# Reading a Nanobody Interface Through Its Substitutions: An MmcQ/YjbR Family DNA-Binding Protein

The target is an MmcQ/YjbR family DNA-binding protein, and the binder is a nanobody. Both are numbered sequentially along the chains shown.

Target sequence: MASAESFTRIAIALPDTVSAPHFDRTAFRVKRIFATLAGDGLSANIKFELDEQEFKCQLAPDLFQAIDNGWGRQGWTTMWLAPATDEDVQAALRMAHGHALGPAKKKR

Starting nanobody, the first template: EVQLVESGGGLVQAGESLRLSCAASGSIASARFVGWYRQPPGKQREGVAAITRRGDLMYAESVKGRFAISKANAKNTVYLQMNSLRPEDTAVYYCKVRLGSGSYWGQGTQVTVSS

Backbone model:
């Protein structure tokens, strides 16, 4: 089963990834933040492209739900760690990490 | 701009196979996402199968083991092989391709599966 510890280990292992405190969460970033881990360790927020978010939320609704606000409409998605395997976490983080290395899609 | 044209739909009996094609007017080799969606009669559009730029495959649970998505870069075409078709697979099937910041959709091809 995935945990806050395994999530962190997997995230930091991705190329050029650093972590930093972000309010009551831990943020993971390369050029941009692509994931955050909740302080209670029960869930993470991961940024997918909208097509990926739609597919993941439809295909695995117990693992993934779009955040119910403007962040969700930009691709931010809650992942629940207890029902997830470390393999699920690795796949999700690899996908989000790949997008964070590329050009920014949102306007600043 | 890239235009997408789906083909290969039709009327088939349950248990039969179809292969859908989505021909692009330009290169799709660098696509960030290619996917097939479907809209069953009277229902909202749903994802069926997709390939990410890094080669990750995603399938709806209802089609795993029966459908296979592929991309032929040399032909600028995305395929959906649909085997063991069921009446609930009846829908308009749409191809989607994301290139750079742009998303492109085909106009759809009807698949009807009779029992």
């Amino acid at each position: 089963m995935a945990s806050a510890e395994s999530f962190t280990r997997i995230a930091i292992a991705l190329p050029d990834t650093v972590s930093a405190p972000h309010f009551d969460r831990t943020a993971f970033r390369v050029k941009r933040i692509f994931a955050t881990l909740a302080g209670d360790g029960l869930s993470a927020n991961i940024k997918f492209e909208l097509d990926e978010q739609e597919f993941k939320c439809q295909l695995a609704p117990d693992l993934f739900q779009a955040i119910d606000n403007g962040w969700g409409r930009q691709g931010w998605t809650t992942m629940w760690l207890a029902p997830a395997t470390d393999e699920d976490v690795q796949a999700a983080l690899r996908m989000a990490h790949g997008h964070a290395l590329g050009p920014a899609k949102k306007k600043r | 701009e890239v235009q997408l044209v789906e083909s290969g739909g039709g009327l088939v009996q349950a248990g039969e196979s179809l292969r859908l094609s989505c021909a692009a007017s330009g290169s799709i080799a660098s696509a960030r996402f290619v996917g097939w969606y479907r809209q069953p009669p009277g229902k909202q559009r749903e994802g069926v199968a997709a390939i990410t730029r890094r080669g990750d495959l995603m399938y709806a649970e209802s089609v795993k083991g029966r459908f296979a998505i592929s991309k032929a870069n040399a032909k600028n075409t995305v395929y959906l092989q649909m085997n063991s078709l069921r009446p609930e697979d009846t829908a308009v099937y749409y191809c989607k391709v994301r290139l750079g910041s742009g998303s492109y959709w085909g106009q759809g091809t009807q698949v009807t599966v009779s029992s």

Every structure and every binding outcome described here was computed by a model; none was measured in a laboratory.

## R32Q and F33G

The first mutant carried two neighboring substitutions in CDR1, R32Q and F33G. Together they were computed to be unfavorable, so the starting nanobody remained the template. In that template, binder R32 formed a salt bridge with target E49, while binder F33 lay against target D51, E52 and F55. The mutant's interface could not be modelled with confidence, so its new contacts are unknown. A likely reason for the loss is that glutamine has no charge to pair with E49 and glycine has no side chain to cover F55. Because the two changes came together, their shares cannot be separated.

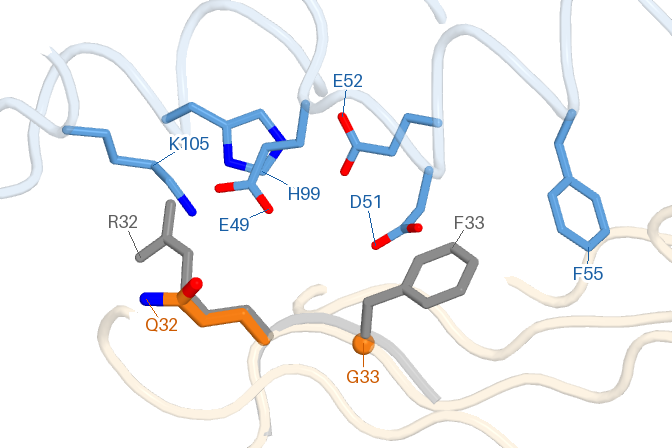
R32Q and F33G laid onto the template's pose, with old side chains in gray, new ones in orange and target residues, including E49, D51 and F55, in blue. Each close-up shows one of several predicted models, with close polar atoms joined by dashes; the text goes by what most predictions agree on, which may be fewer bonds.

## A50G and D56G

The next mutant placed glycine at two CDR2 positions, A50G and D56G. This pair, too, was computed to be unfavorable, and the template did not change. Binder A50 had rested against target F55, and binder D56 had formed a salt bridge with target R94. No reliable arrangement of the mutant's interface was predicted. Glycine offers neither a methyl group for F55 nor a negative charge for R94, which may explain the result, although the pair does not show which loss mattered more.

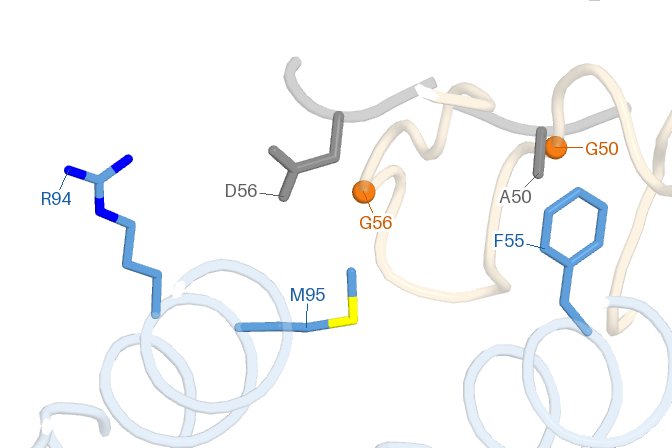
A50G and D56G in CDR2, shown with target F55, R94 and M95.

## Y59M

A single substitution followed at the end of CDR2, Y59M. It was computed to be favorable, and the mutant became the new template. The contacts do not explain why: binder Y59 had only a marginal contact with target L59, and M59 had much the same. Methionine is a flexible, nonpolar side chain that can suit a leucine neighbor, but tyrosine also has a large nonpolar surface, so that is a weak argument.

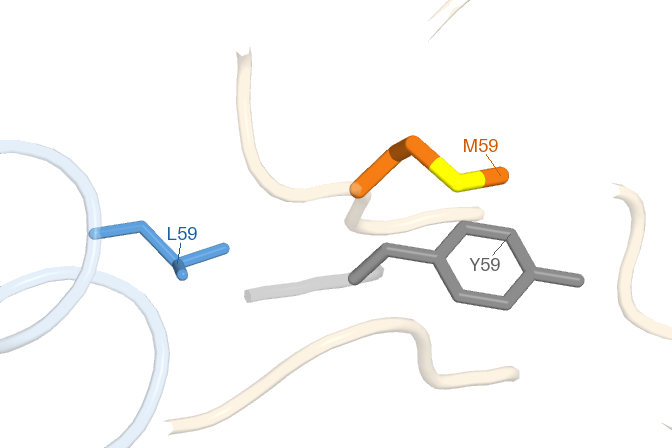
Y59M beside target L59.

## A31F and T52N

Two substitutions were then added to the M59 template: A31F in CDR1 and T52N in CDR2. The combination was computed to be strongly favorable, and both were carried forward. Binder residue 31 had no lasting contact with the target before or after the change. At position 52, the threonine had touched target E52 and M95; the asparagine instead formed a hydrogen bond with E52. The salt bridge between binder D56 and target R94 disappeared, yet the outcome still improved. A polar amide suits an acidic neighbor, so N52 is the more readily explained half of the pair, but F31 was not tested separately.

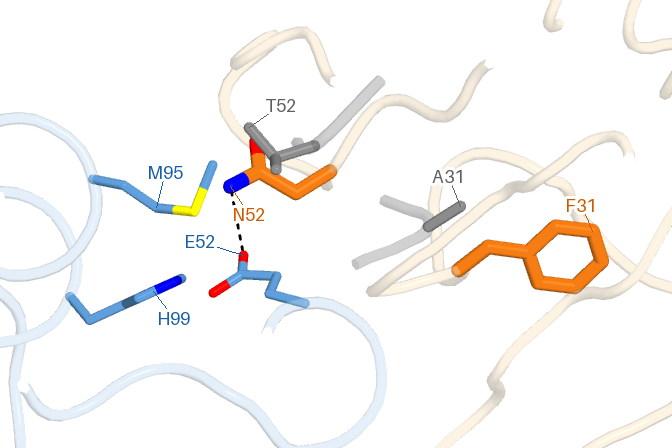
A31F and T52N, shown with target E52, M95 and H99.

## D56L

With the salt bridge to R94 already gone from the template, the next mutant carried one substitution, D56L. It was computed to be neutral, and the template kept its aspartate. Binder D56 had been touching target M95; L56 touched both M95 and R94. Leucine gives up a charge but offers more nonpolar surface to methionine, and these effects may roughly have cancelled.

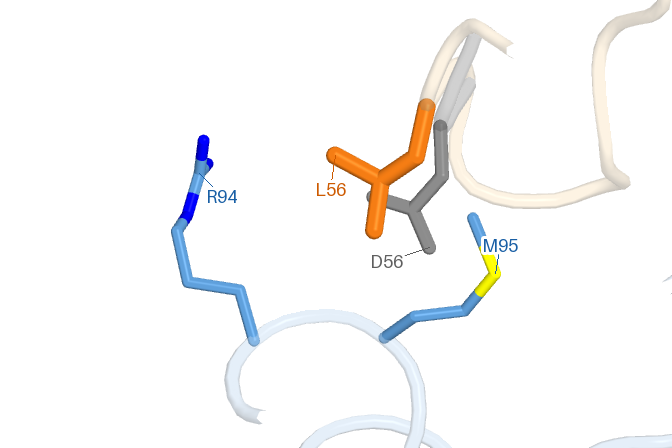
D56L in CDR2, shown with target R94 and M95.

## F33K and K96T

This mutant joined a CDR1 substitution, F33K, to one in CDR3, K96T. The outcome was computed to be strongly unfavorable, and neither was kept. In the template, binder F33 covered target D51 and F55, while binder K96 formed salt bridges with target D51 and E54. The model gave no dependable placement for the replacements. The likely cost is twofold: lysine lacks the aromatic surface that faced F55, and threonine lacks the positive charge that paired with two acids. The experiment cannot weigh one against the other.

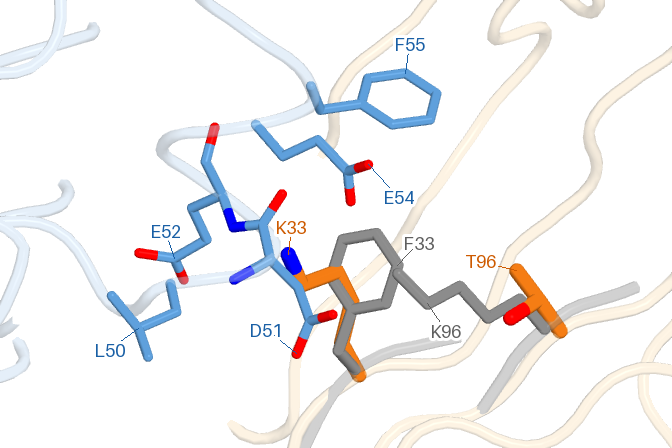
F33K and K96T laid onto the template's pose, shown with target D51, E54 and F55.

## F33L and M59Y

Next came F33L, together with M59Y, which restored the starting residue at position 59. The pair was computed to be strongly unfavorable, leaving the template as it was. Binder L33 still touched target D51 but no longer reached F55. Y59 kept the same marginal contact with L59 that M59 had made. Elsewhere, binder M58 gained a contact with target K56, but the backbone hydrogen bond from binder R45 to target Q58 and the salt bridge from K96 to D51 were lost. Leucine is nonpolar but smaller than phenylalanine and not aromatic, which may be why F55 was left uncovered. The return of tyrosine may also have contributed.

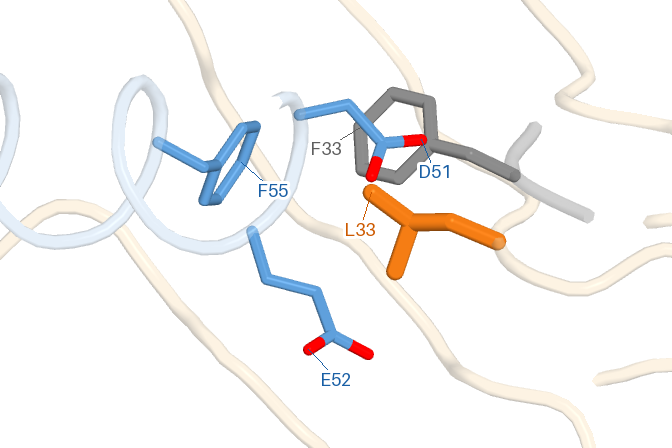
F33L in CDR1, shown with target D51, E52 and F55.

## F33R and K96R

Arginine replaced both residues in the next mutant, F33R and K96R. Once more the computed outcome was strongly unfavorable, and the template stood. The template contacts at stake were those of F33 with target D51 and F55 and the K96 salt bridges to D51 and E54. No trustworthy interface was predicted for the mutant. K96R preserves the positive charge, so loss of charge at position 96 cannot be the explanation. The loss of an aromatic side chain at position 33 is a plausible one, though arginine's larger size at 96 could also have mattered.

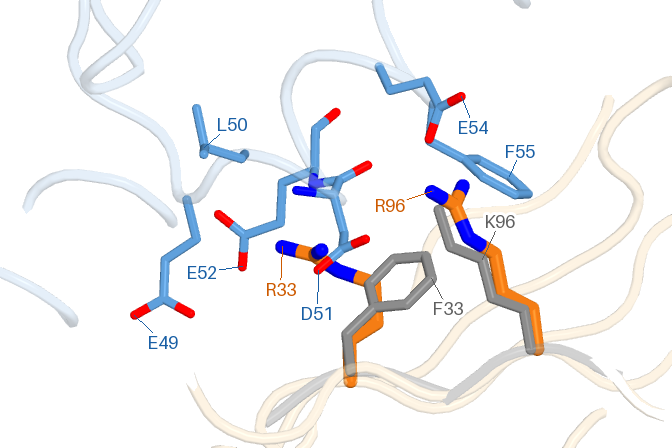
F33R and K96R laid onto the template's pose, shown with target E49, D51, E54 and F55.

## F33I and S101D

Here F33I in CDR1 was combined with S101D in CDR3. The mutant was computed to be strongly unfavorable and was set aside. Binder I33 kept its contact with target D51 but lost the one with F55, the same change seen with leucine. Position 101 had no lasting target contact as serine or as aspartate. Isoleucine's smaller, non-aromatic side chain may fill the space near F55 poorly. Still, S101D added a negative charge to a binder loop that faces acidic target residues, so it cannot be cleared of blame.

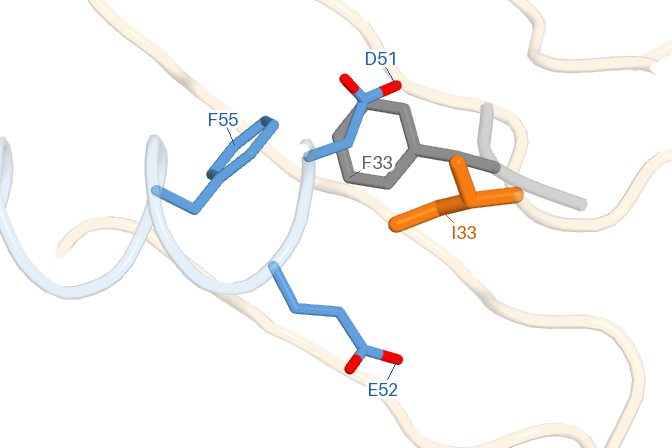
F33I in CDR1, shown with target D51, E52 and F55.

## N52T and M59Y

Two CDR2 positions returned to their starting residues in this mutant, N52T and M59Y. The reversal was computed to be strongly unfavorable, so N52 and M59 stayed in the template. Binder T52 still touched target E52 but without the hydrogen bond that N52 had made, and the backbone hydrogen bond from binder R45 to target Q58 was lost as well. The contact of residue 59 with L59 stayed marginal. The mutant still carried F31, which suggests that F31 alone could not sustain the earlier gain. Losing the asparagine's polar contact with an acidic residue is a reasonable explanation, but the pair leaves the share of M59Y open.

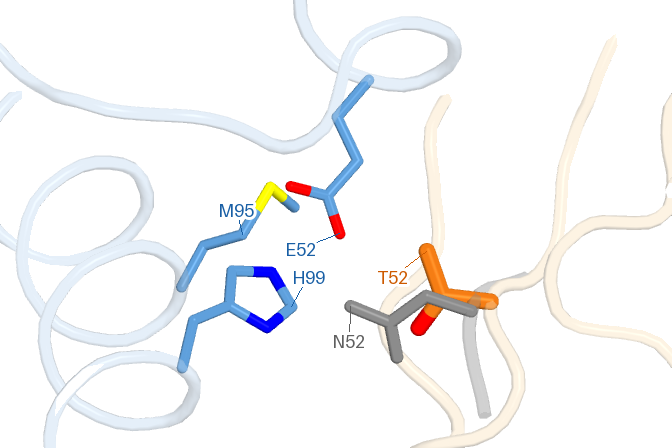
N52T in CDR2, shown with target E52, M95 and H99.

## N52T and R54L

N52T appeared again, this time with R54L. Strongly unfavorable was the computed outcome here as well, and the template was unchanged. T52 lost the hydrogen bond to target E52 but touched both E52 and M95, while L54 kept the contact with target G98 that R54 had made. The salt bridge between binder D56 and target R94 even returned. Regaining that charge pair did not rescue the mutant, which suggests that it was worth less than what was lost. The missing N52 hydrogen bond is the clearest candidate, though R54L was not separated from it.

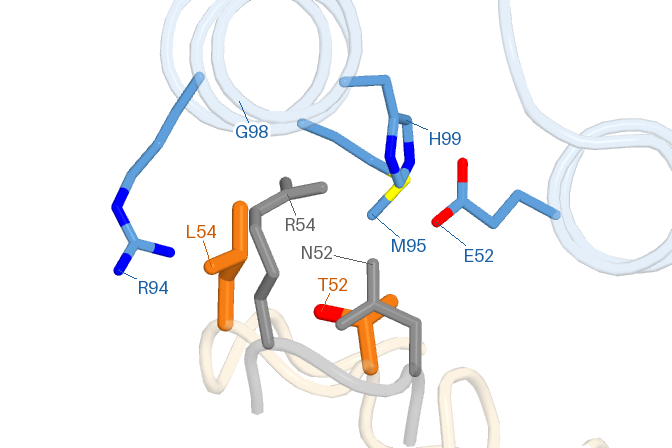
N52T and R54L in CDR2, shown with target E52, R94, M95 and G98.

## R54F and D56L

This mutant paired R54F with D56L, the latter already seen alone. Together they were computed to be favorable, and both entered the template. Binder R54 had touched only target G98; F54 reached G98 and H99. L56 again lay against R94 and M95. Since D56L by itself had been neutral in the same template, the gain probably depended on F54, either alone or in cooperation with L56. A large aromatic side chain offers more surface to glycine and histidine, and it removes a positive charge from a region that contains target R94.

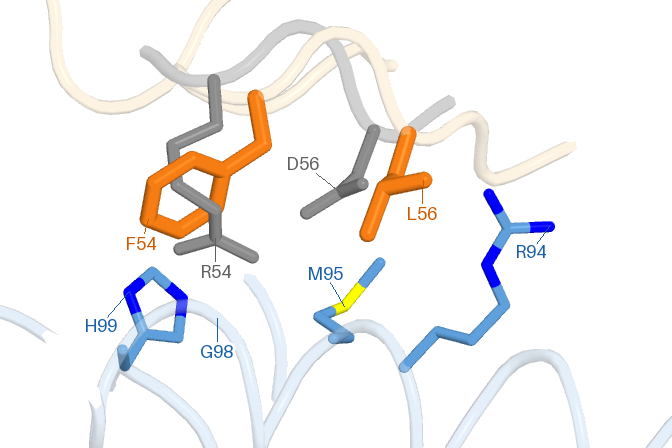
R54F and D56L in CDR2, shown with target R94, M95, G98 and H99.

## L57T and M59V

Two residues at the edge of the contact area changed next, L57T and M59V. The mutant was computed to be neutral, and the template was retained. Binder L57 had a slight contact with target M95, which T57 lost; V59 kept a marginal contact with L59. Binder M58 gained a contact with target K56. With so little contact at either position to begin with, a small effect is unsurprising.

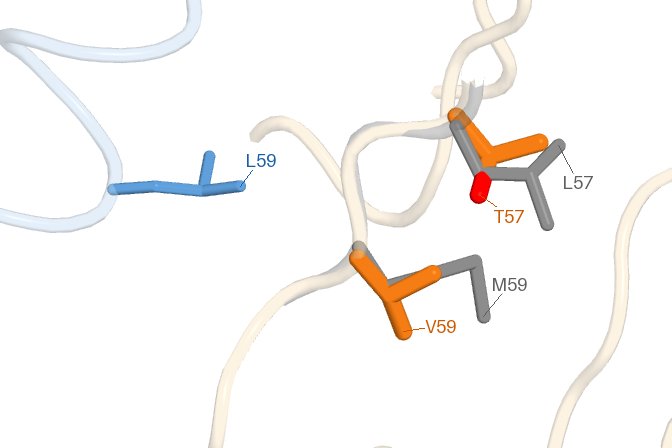
L57T and M59V in CDR2, shown with target L59.

## F54L

Position 54 was then changed alone, F54L. The substitution was computed to be neutral, and phenylalanine remained in the template. L54 touched the same target residues as F54, namely G98 and H99. This suggests that a sizeable nonpolar side chain is enough here and that aromaticity is not essential.

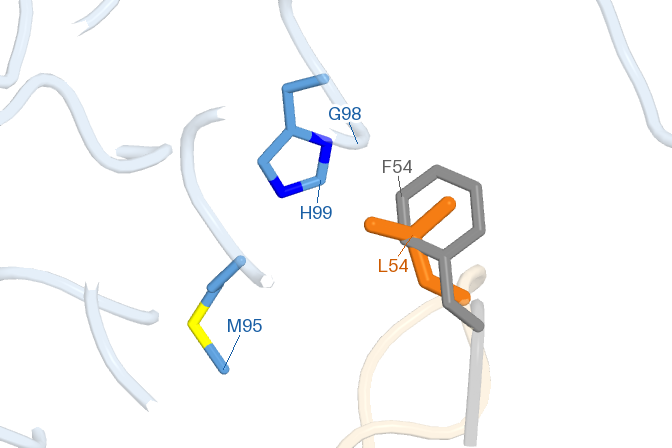
F54L in CDR2, shown with target M95, G98 and H99.

## S103A

One CDR3 residue was altered in the next mutant, S103A. This, too, was computed to be neutral, and the template kept its serine. Neither side chain had a lasting contact with the target. Losing a small hydroxyl group away from the interface would be expected to matter little.

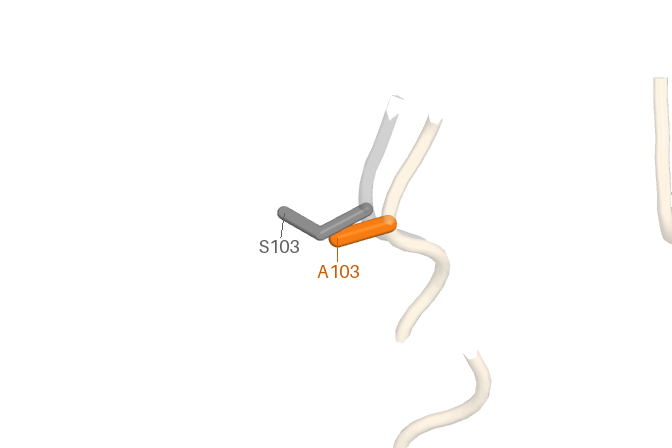
S103A in CDR3, where no target residue is close enough to be drawn.

## L56W and M59I

The last mutant combined L56W with M59I. It was computed to be strongly unfavorable, and neither substitution was kept. W56 touched the same target residues as L56, R94 and M95, and I59 retained only a marginal contact with L59, so the contacts do not explain the result. Tryptophan's much greater bulk is one possible cause. Valine, a close relative of isoleucine, had been tolerated at position 59, which makes W56 the stronger suspect without proving the case.

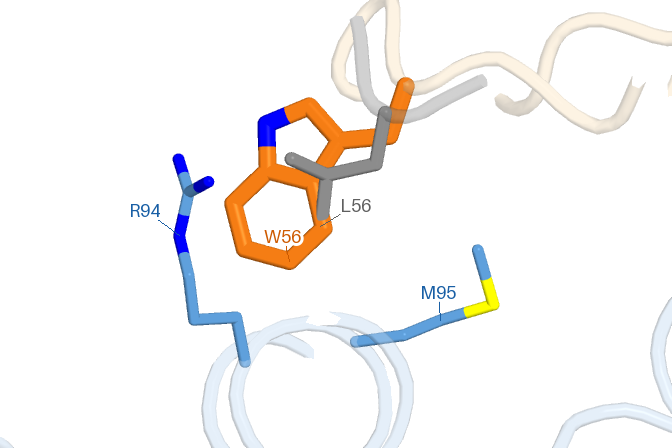
L56W in CDR2, shown with target R94 and M95.

## The Final Design

The overall best design was the template left after this series. It differed from the starting nanobody by A31F, T52N, R54F, D56L and Y59M, and was computed to be strongly favorable relative to it.

Final nanobody: EVQLVESGGGLVQAGESLRLSCAASGSIASFRFVGWYRQPPGKQREGVAAINRFGLLMMAESVKGRFAISKANAKNTVYLQMNSLRPEDTAVYYCKVRLGSGSYWGQGTQVTVSS

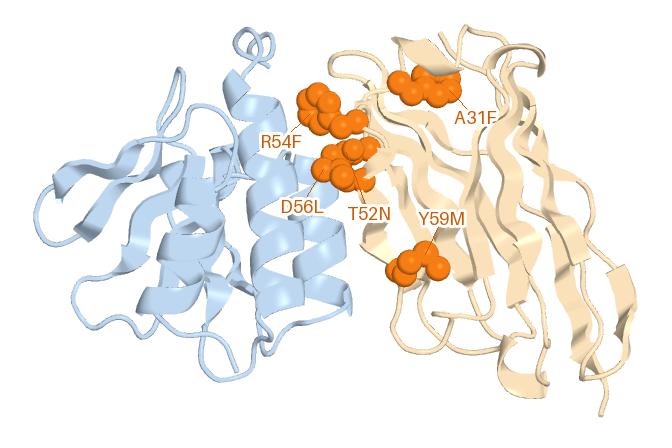
The whole final complex, with the target in pale blue, the binder in pale orange and the side chains that differ from the start as orange spheres.

## What This Target Wants from a Binder

The predictions favor an aromatic residue at binder position 33, against target D51 and F55. Glycine, lysine, arginine, leucine and isoleucine all accompanied unfavorable outcomes there, though always with a second substitution. Positive charge at R32, K96 and R98 suits the acidic patch of E49, D51 and E54; R98 was never varied, and the evidence at 32 and 96 comes only from pairs.

In CDR2, the predictions favor asparagine at position 52, hydrogen-bonded to target E52; both mutants that returned to threonine fared much worse, each with a partner change. Position 54 favors a large nonpolar side chain against G98 and H99, with phenylalanine and leucine about equal. Position 56 accepts leucine against R94 and M95, while tryptophan is best avoided, with some doubt. At position 59, methionine was favored over tyrosine, and valine appeared acceptable. A50 and M58 also line target F55; glycine at 50 is a doubtful choice, and 58 was not varied.

The broader lesson is to match each part of the surface: positive charge for the acids, an aromatic ring for F55 and nonpolar bulk of moderate size near M95 and H99. A restored salt bridge did not guarantee a better prediction, and neither did an unchanged list of contacts.